A nanobody against bacterial ribosomal protein bL17

The target is the bacterial large ribosomal subunit protein bL17: MRHRKEGRTLGRTKTEREAMMRNLADSLIVHGSISTTLAKAKELRRVVEPLVTKAKSDTLAARRNARKTLYTDGAVRELFQTLGPRYKDRNGGYTRIVKTGARSNDAAETAVIEFVV

The starting nanobody, numbered sequentially rather than by an antibody scheme, is: QVQLVESGGGLVQPGGSLRLSCAASGSVGFIYRMGWYRQAPGKQRELVAHIYGNGTKDYADSVKGRFTISRDNAKNTVYLQMNSLKPEDTAVYYCNERYAREGSDFQIINAVYQSWGQGTQVTVSS

In silico complex, binder last:
């Protein structure tokens, strides 16, 4: 009861969610597809699709800005050298989410998120 | 280890039809995408069609309207119906399957696994 009214847990949860999203974004970009929960896949789409849009213009400033989200040089490289050019003529819709089910009503639904071909 | 077995390739005249089949066995997770790729001599392997677990289908522009992908979930089998075949469709056709393990918690699961068949030759000539 107290934790929902105090707001402290929300601040720590926000920091943990941001770190998780950065790891997921890095992994998706490097691997092209990942498996996670449906909720995380939906949130990850909102983070990654703007990155691809910005990556259509490969500048030092754009790379530094992407690094605010991406952890690794490999992810930045893949984003700008592969994904940006791949989707040059497409406006959004760079990813697809495919539900893969859940074991029970209590288990989070899982999904694969991947870049479209 | 997942095993993919293609069948249905052969020699056909232009305008003819073929139906490819790919049966999968030994999957270690949920197959979320099945598909067909092709490789002509001296060319890179290219996408032909995908079908996803939710029934969504993708086609290469060069085959839209002529090829139809479908699957039998009970048999873990994917089909490619190829109509109005052209000489440029000549290639080795490979079945591909992608699958993911069920997530047990909210951690990232990096591994999306895939398997390839050995290929079946399709030749379209007079």
């Amino acid at each position: 009861m107290r934790h929902r009214k105090e707001g402290r847990t929300l601040g720590r949860t926000k920091t943990e969610r941001e770190a998780m999203m950065r790891n997921l974004a890095d992994s998706l970009i490097v691997h092209g597809s990942i498996s996670t929960t449906l909720a995380k896949a939906k949130e990850l789409r909102r983070v990654v699709e703007p990155l691809v849009t910005k990556a259509k213009s490969d500048t030092l400033a754009a790379r530094r800005n992407a690094r605010k989200t991406l952890y690794t040089d490999g992810a930045v490289r893949e984003l700008f050298q592969t994904l940006g050019p791949r989707y040059k003529d497409r406006n959004g819709g760079y990813t697809r989410i495919v539900k893969t089910g859940a074991r029970s009503n209590d288990a989070a639904e899982t999904a694969v998120i991947e870049f479209v071909v | 280890q997942v095993q993919l077995v293609e069948s249905g390739g052969g020699l056909v005249q232009p305008g003819g039809s073929l139906r490819l089949s790919c049966a999968a066995s030994g999957s270690v997770g949920f197959i979320y995408r099945m598909g067909w790729y092709r490789q002509a001599p001296g060319k890179q392997r290219e996408l032909v069609a995908h079908i996803y677990g939710n029934g969504t289908k993708d086609y290469a522009d060069s085959v839209k309207g002529r090829f139809t992908i479908s699957r039998d979930n009970a048999k873990n089998t994917v089909y490619l119906q190829m109509n109005s075949l052209k000489p440029e469709d000549t290639a080795v056709y490979y079945c591909n399957e992608r699958y993911a393990r069920e997530g047990s918690d909210f951690q990232i699961i990096n591994a999306v696994y895939q398997s390839w068949g050995q290929g079946t030759q399709v030749t379209v000539s007079s």

All structures and binding effects described here are computed, and none is measured.

The first step changes the binder's tyrosine 32 to methionine and tyrosine 52 to lysine, and predicted affinity falls against the starting design, which remains the reference. Tyr32 in CDR1 rests on the target's Val112 and Glu114 and hydrogen-bonds to the latter. Tyr52 in CDR2 lies against the target's Arg96, Val98 and Glu114, bonding to both charged residues. The variant has no reliable modelled pose. Removing two rings that combine packing with hydrogen bonding is the likely cause, though their shares cannot be separated.

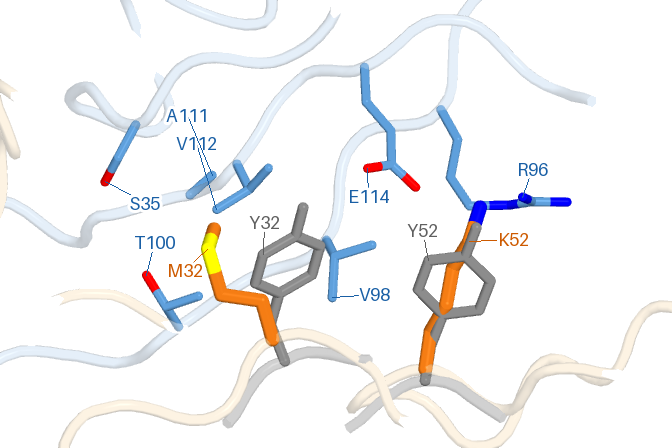
Tyrosine 32 to methionine and tyrosine 52 to lysine are overlaid on the earlier pose near the target's Arg96, Val98, Val112 and Glu114, with old side chains gray, new ones orange and target residues blue. These views use one predicted model apiece and draw its polar contacts as dashes; a bond that most other predictions lack is treated as absent in the text.

With isoleucine 109 to tyrosine in CDR3, the binder is predicted to outperform the reference. The isoleucine only grazes the target's Ile34 and Ser35, whereas the tyrosine packs against Leu24, Ser27 and Ile34 and hydrogen-bonds to Ser27. Its ring appears to fill the space between a target helix and strand. The backbone of binder Ile108 also gains a bond to target Thr36, while that of Phe106 loses one to target Lys40. The edit is carried forward.

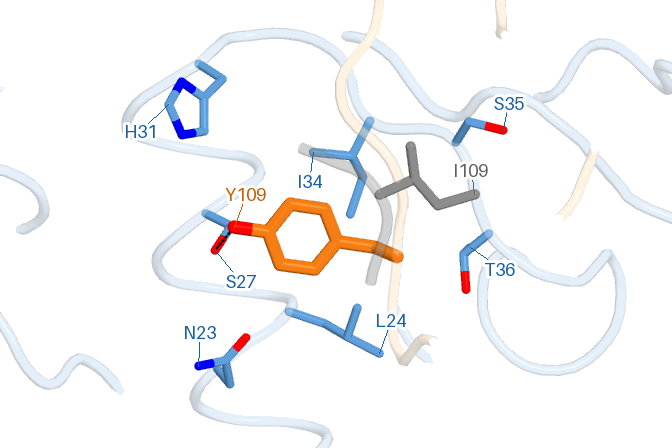
Isoleucine 109 to tyrosine is shown beside the target's Leu24, Ser27 and Ile34.

For glycine 29 to asparagine, the computed outcome is a looser binder, so the reference stands. Neither residue at this CDR1 position keeps a steady contact with the target, but binder Arg98 loses its hydrogen bond to target Ser33. The effect seems indirect, perhaps through a loop shape that glycine adopts more easily.

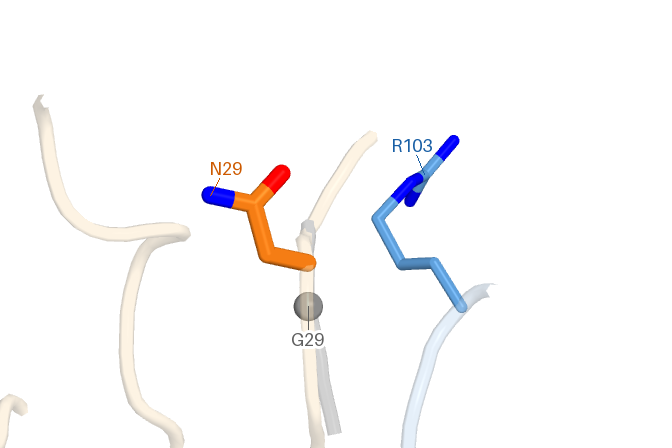
Glycine 29 to asparagine is shown with the target's Arg103.

If the binder is given isoleucine 108 to threonine, it is expected to bind about as well, and the reference keeps isoleucine. Ile108 in CDR3 leans on the target's helical Met20 and Leu24 and bonds to Thr36 through its backbone. The smaller threonine only brushes Leu24 and Thr36, but binder Phe106 regains its backbone bond to target Lys40, which may offset the lost contacts.

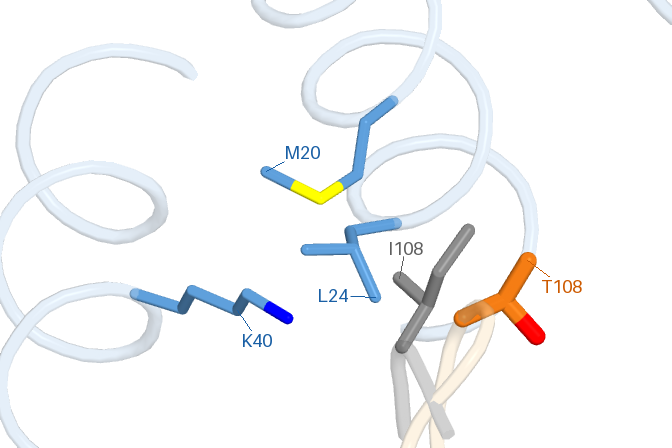
Isoleucine 108 to threonine is shown near the target's Met20, Leu24 and Lys40.

Under asparagine 110 to aspartate, predicted binding improves, and the variant becomes the reference. Both residues make the same backbone-to-backbone hydrogen bond from CDR3 to the target's Ser35, so the contacts do not explain the gain. A negative charge may suit a target rich in arginine and lysine.

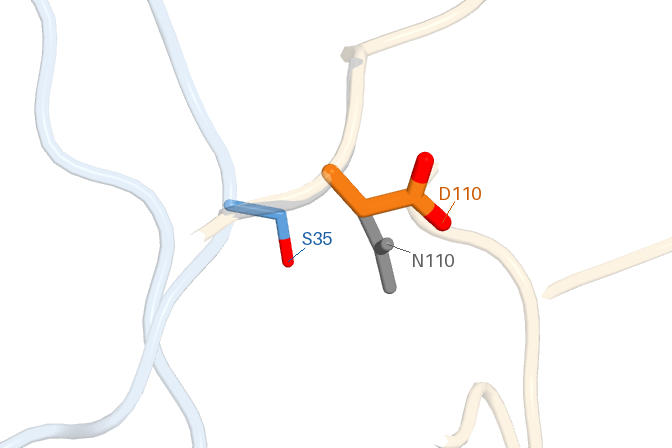
Asparagine 110 to aspartate is shown next to the target's Ser35.

Should the binder carry alanine 100 to asparagine, its predicted affinity drops sharply. Ala100 in CDR3 lightly touches the target's Ser35 and Val112, and with asparagine the complex cannot be modelled with confidence. There may be too little room here for a larger, polar group. Alanine stays.

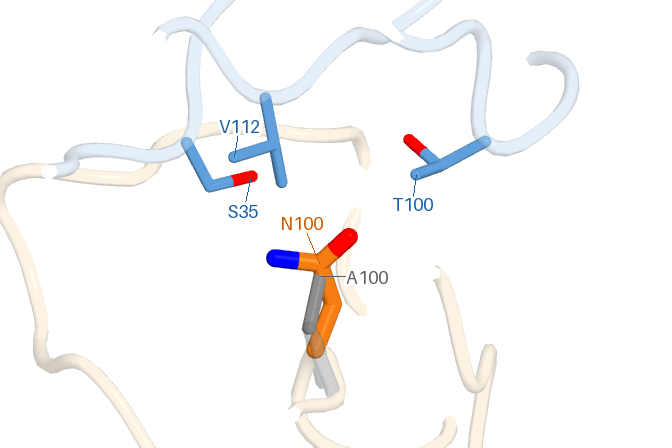
Alanine 100 to asparagine is overlaid on the earlier pose near the target's Ser35, Thr100 and Val112.

Carrying tyrosine 109 to serine, the binder is predicted to fall far short of the reference, and no dependable pose emerges. Serine keeps a hydroxyl, but is probably too short to reach the target's Ser27 while covering Leu24 and Ile34 as the ring does.

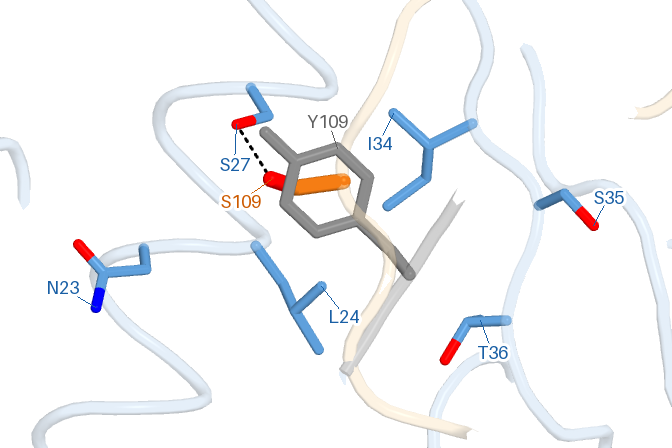
Tyrosine 109 to serine is shown among the target's Leu24, Ser27 and Ile34.

For tyrosine 32 to serine, the computed result is a much looser binder with an uncertain pose. In the reference, Tyr32 covers the target's Val98, Val112 and Glu114 and hydrogen-bonds to Glu114. This lone edit shows that the position matters by itself, presumably because the ring both buries the valines and holds its hydroxyl out to the glutamate.

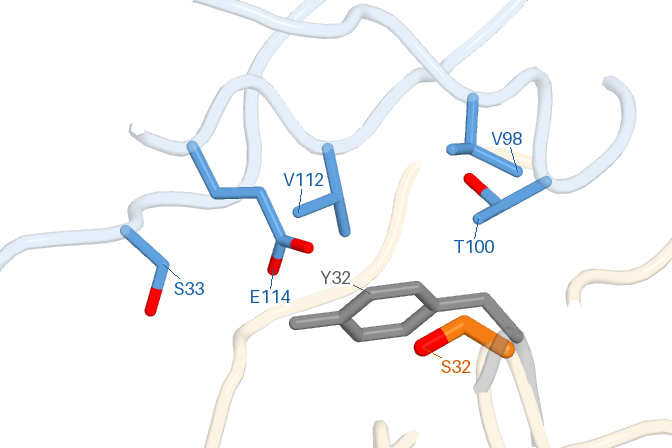
Tyrosine 32 to serine is overlaid on the earlier pose by the target's Val98, Val112 and Glu114.

Given tyrosine 109 to asparagine, the binder is expected to bind far worse, and it finds no reliable pose. An amide can form hydrogen bonds, but offers little nonpolar surface to the target's Leu24 and Ile34. As with serine, polarity alone appears insufficient, and tyrosine stays.

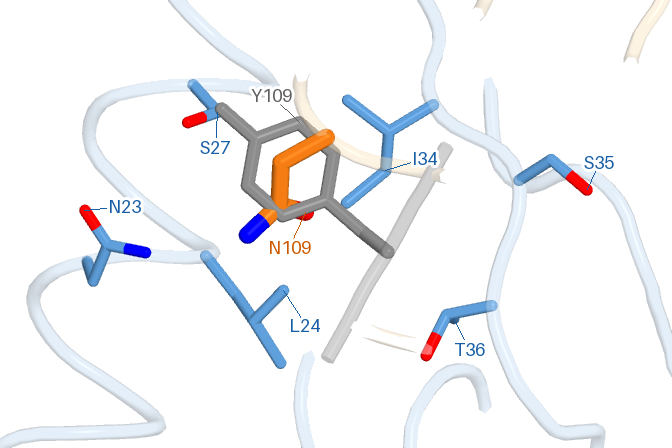
Tyrosine 109 to asparagine is shown among the target's Leu24, Ser27 and Ile34.

Under tyrosine 32 to lysine together with tyrosine 109 to glutamine, predicted binding is severely impaired. The edits remove the rings that bond to the target's Glu114 and Ser27, and the pose becomes uncertain. Lysine could in principle pair with the glutamate, but any such benefit does not rescue the double change.

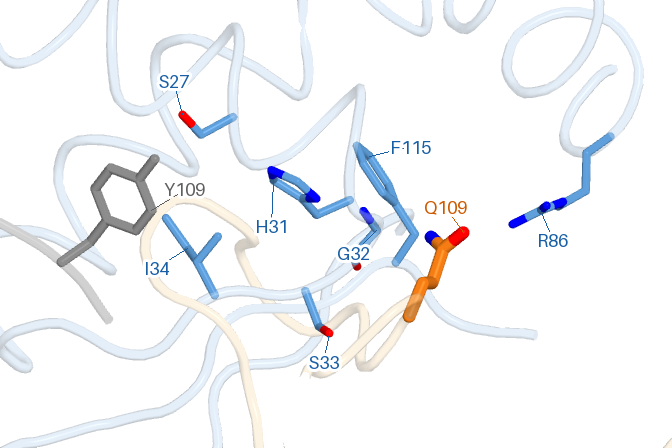
Tyrosine 109 to glutamine is overlaid on the earlier pose near the target's Ser27, His31 and Ile34.

Should the binder carry isoleucine 108 to lysine and alanine 111 to aspartate, its computed affinity falls steeply, with no trustworthy pose. Both edits put charge into CDR3, one against the target's nonpolar Met20 and Leu24, the other where alanine skims target Ser35. Burying a charge is costly and could explain the result, but neither edit is tested alone.

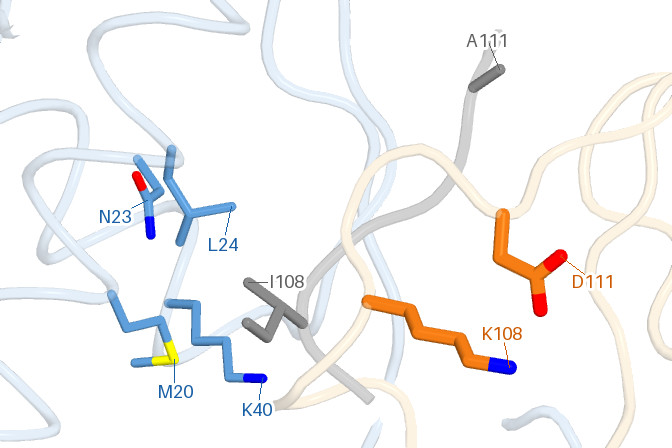
Isoleucine 108 to lysine and alanine 111 to aspartate are shown with the target's Met20, Leu24 and Lys40.

With arginine 98 to threonine and phenylalanine 106 to serine, the binder is predicted to underperform the reference by a wide margin. In CDR3, Arg98 hydrogen-bonds to the target's Ser33 and forms a salt bridge with Glu114, while Phe106 lies on the target's Thr36 and Thr110. The short replacements probably reach neither site well, and the variant cannot be placed confidently. Either edit could be responsible.

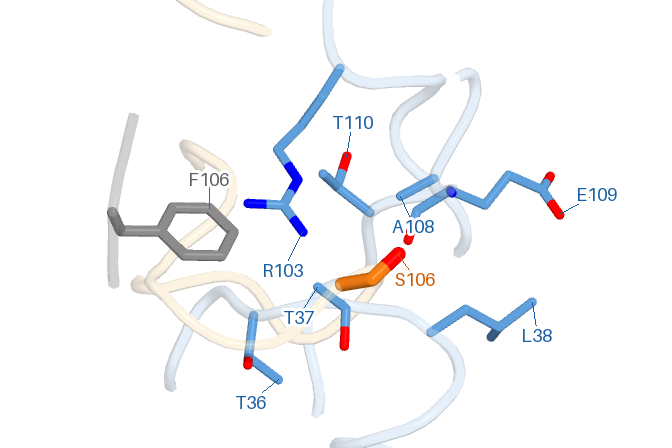
Phenylalanine 106 to serine is overlaid on the earlier pose near the target's Thr36, Arg103 and Thr110.

For threonine 56 to asparagine, the modelled outcome is a far looser binder without a dependable pose. Thr56 in CDR2 makes only glancing contact with the target's Arg96, too little to explain the loss. It may help shape the segment that presents binder Tyr52 and Asp58 to that arginine, and it is retained.

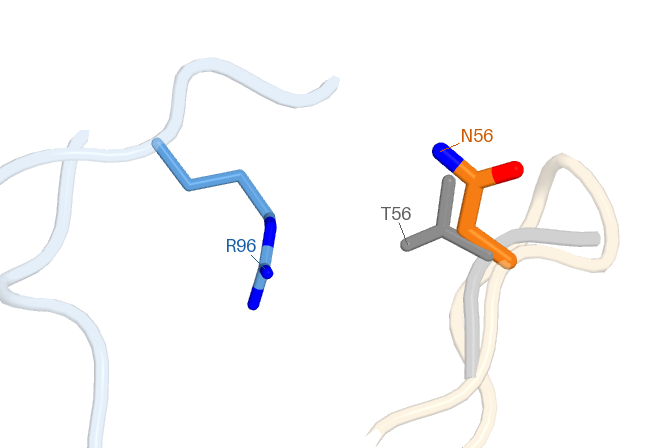
Threonine 56 to asparagine is overlaid on the earlier pose beside the target's Arg96.

If the binder is given asparagine 54 to glutamate, it is predicted to bind better, and the edit joins the reference. This CDR2 position has no lasting target contact before or after, although binder Asp58 now packs against target Val117. Long-range attraction to the basic target or a small loop adjustment could account for the gain.

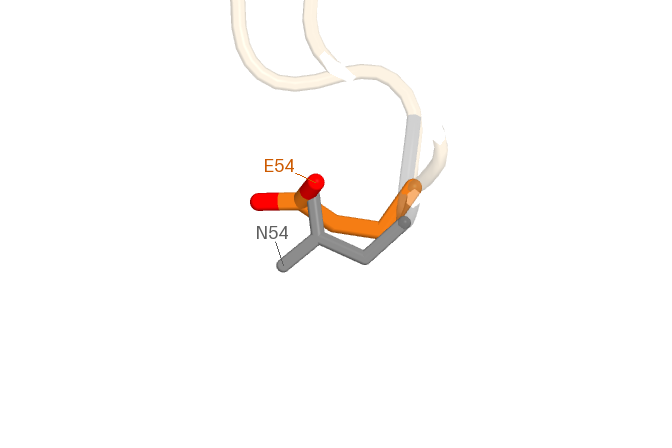
Asparagine 54 to glutamate is shown with no target residue close enough to draw.

Under alanine 111 to leucine and valine 112 to proline, computed binding improves, and both CDR3 edits are carried forward. Leu111 reaches the target's His31, where alanine only grazed Ser35. Pro112 keeps the valine's contacts with the target's Ser33, Ile34 and Val112 and adds Ser35. Broader packing and a stiffer loop plausibly outweigh two losses: binder Arg98's salt bridge to target Glu114, and binder Phe106's contact with target Thr37. The gain belongs to the pair.

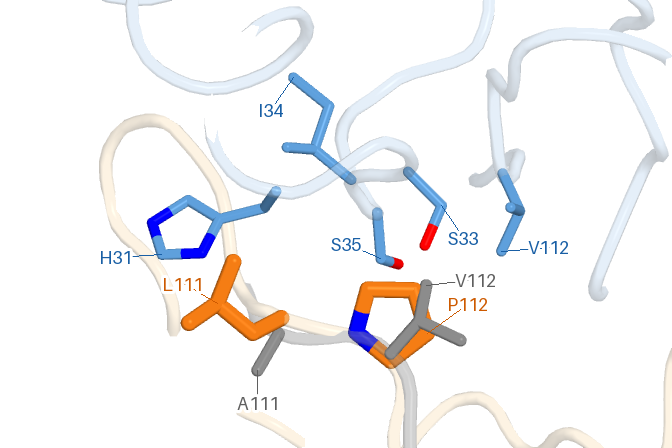
Alanine 111 to leucine and valine 112 to proline are shown against the target's His31, Ser33, Ile34 and Ser35.

Should the binder carry tyrosine 109 to histidine, its predicted affinity holds about steady, and the reference keeps tyrosine. Histidine reproduces both the packing on the target's Leu24, Ser27 and Ile34 and the hydrogen bond to Ser27. Set beside isoleucine, serine and asparagine, this suggests that the site favors a ring bearing a polar group.

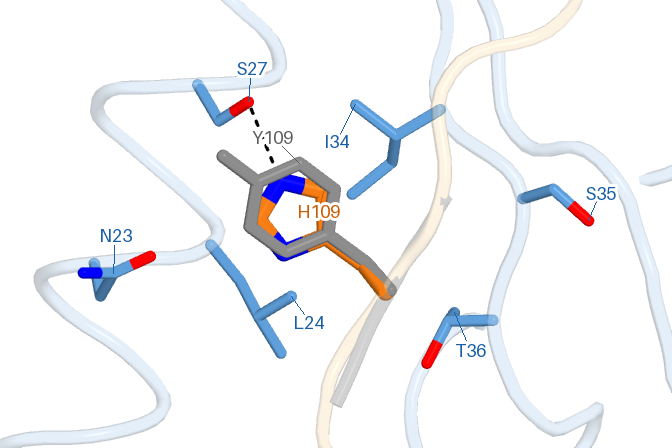
Tyrosine 109 to histidine is shown among the target's Leu24, Ser27 and Ile34.

Carrying tyrosine 52 to glycine and phenylalanine 106 to leucine, the binder is expected to trail the reference badly. Glycine gives up the tyrosine's bonds to the target's Arg96 and Glu114 and its packing on Arg96 and Val98. Leucine keeps contact with target Thr110 but loses Thr36 and Arg103, including a backbone bond to the latter. The pose shifts, parting binder Arg98 from target Ser33 and binder Ile108 from target Met20. The two rings may jointly hold the binder in position.

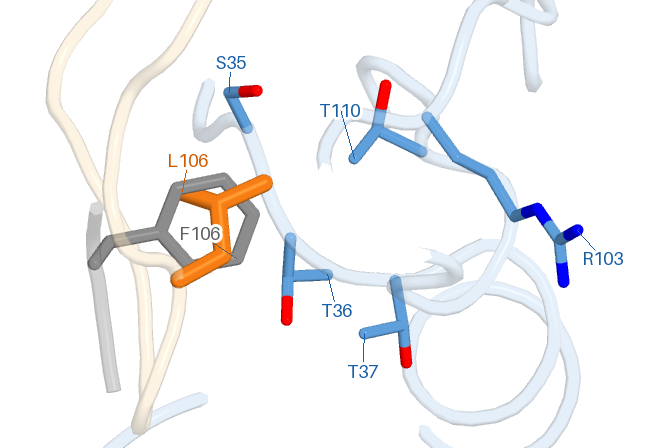
Phenylalanine 106 to leucine is shown near the target's Thr36, Arg103 and Thr110.

For tyrosine 32 to phenylalanine with proline 112 to glutamine, the computed outcome is a much looser binder whose pose is unresolved. Phenylalanine keeps the ring but lacks the hydroxyl that bonds to target Glu114. Glutamine replaces a compact, rigid residue seated on the target's Ser33 to Ser35 and Val112. Either change could be the cause, and neither is kept.

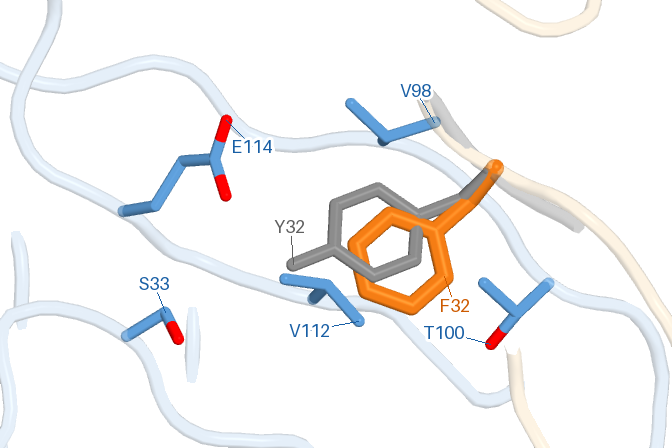
Tyrosine 32 to phenylalanine is overlaid on the earlier pose by the target's Val98, Val112 and Glu114.

The best design overall combines asparagine 54 to glutamate, isoleucine 109 to tyrosine, asparagine 110 to aspartate, alanine 111 to leucine and valine 112 to proline. It has a confidently modelled interface and is predicted to bind far better than the starting design.

Its sequence is: QVQLVESGGGLVQPGGSLRLSCAASGSVGFIYRMGWYRQAPGKQRELVAHIYGEGTKDYADSVKGRFTISRDNAKNTVYLQMNSLKPEDTAVYYCNERYAREGSDFQIYDLPYQSWGQGTQVTVSS

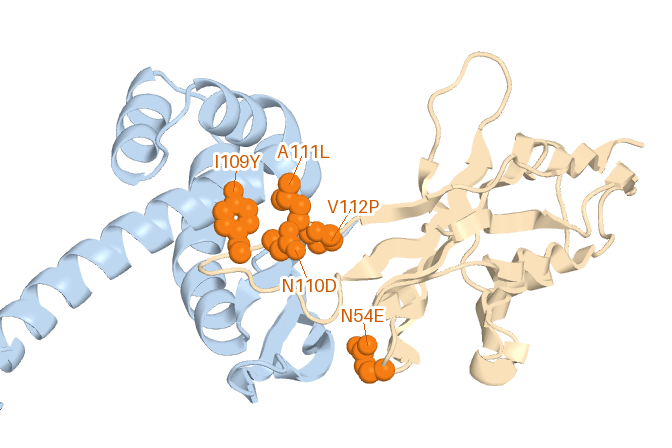
The final complex is shown with the target pale blue, the binder pale orange and the side chains that differ from the start as orange spheres.

The predictions favor a binder that holds two neighboring parts of bL17. At the target's Leu24, Ser27 and Ile34, they favor a hydrogen-bonding ring at binder position 109, either tyrosine or histidine. Around it, the binder's backbone at 108 and 110 bonds to the target's Thr36 and Ser35, and leucine 111 with proline 112 extends the packing toward target His31 and Ser33. On the target's Arg96, Val98, Val112 and Glu114, they favor binder tyrosines at 32 and 52, flanked by salt bridges from binder Arg33 to Glu114 and from binder Asp58 to Arg96. The evidence is direct for Tyr32, whereas Tyr52, Arg98 and Phe106 are only ever changed in pairs.

Acidic residues at binder positions 54 and 110 help predicted binding, and 108 tolerates threonine. The predictions argue against small polar replacements for the tyrosines at 32 and 109, and against the paired charges tried at 108 and 111. They also favor leaving the binder's Gly29, Thr56 and Ala100 alone, since asparagine at each weakens predicted binding even though they make little contact with the target.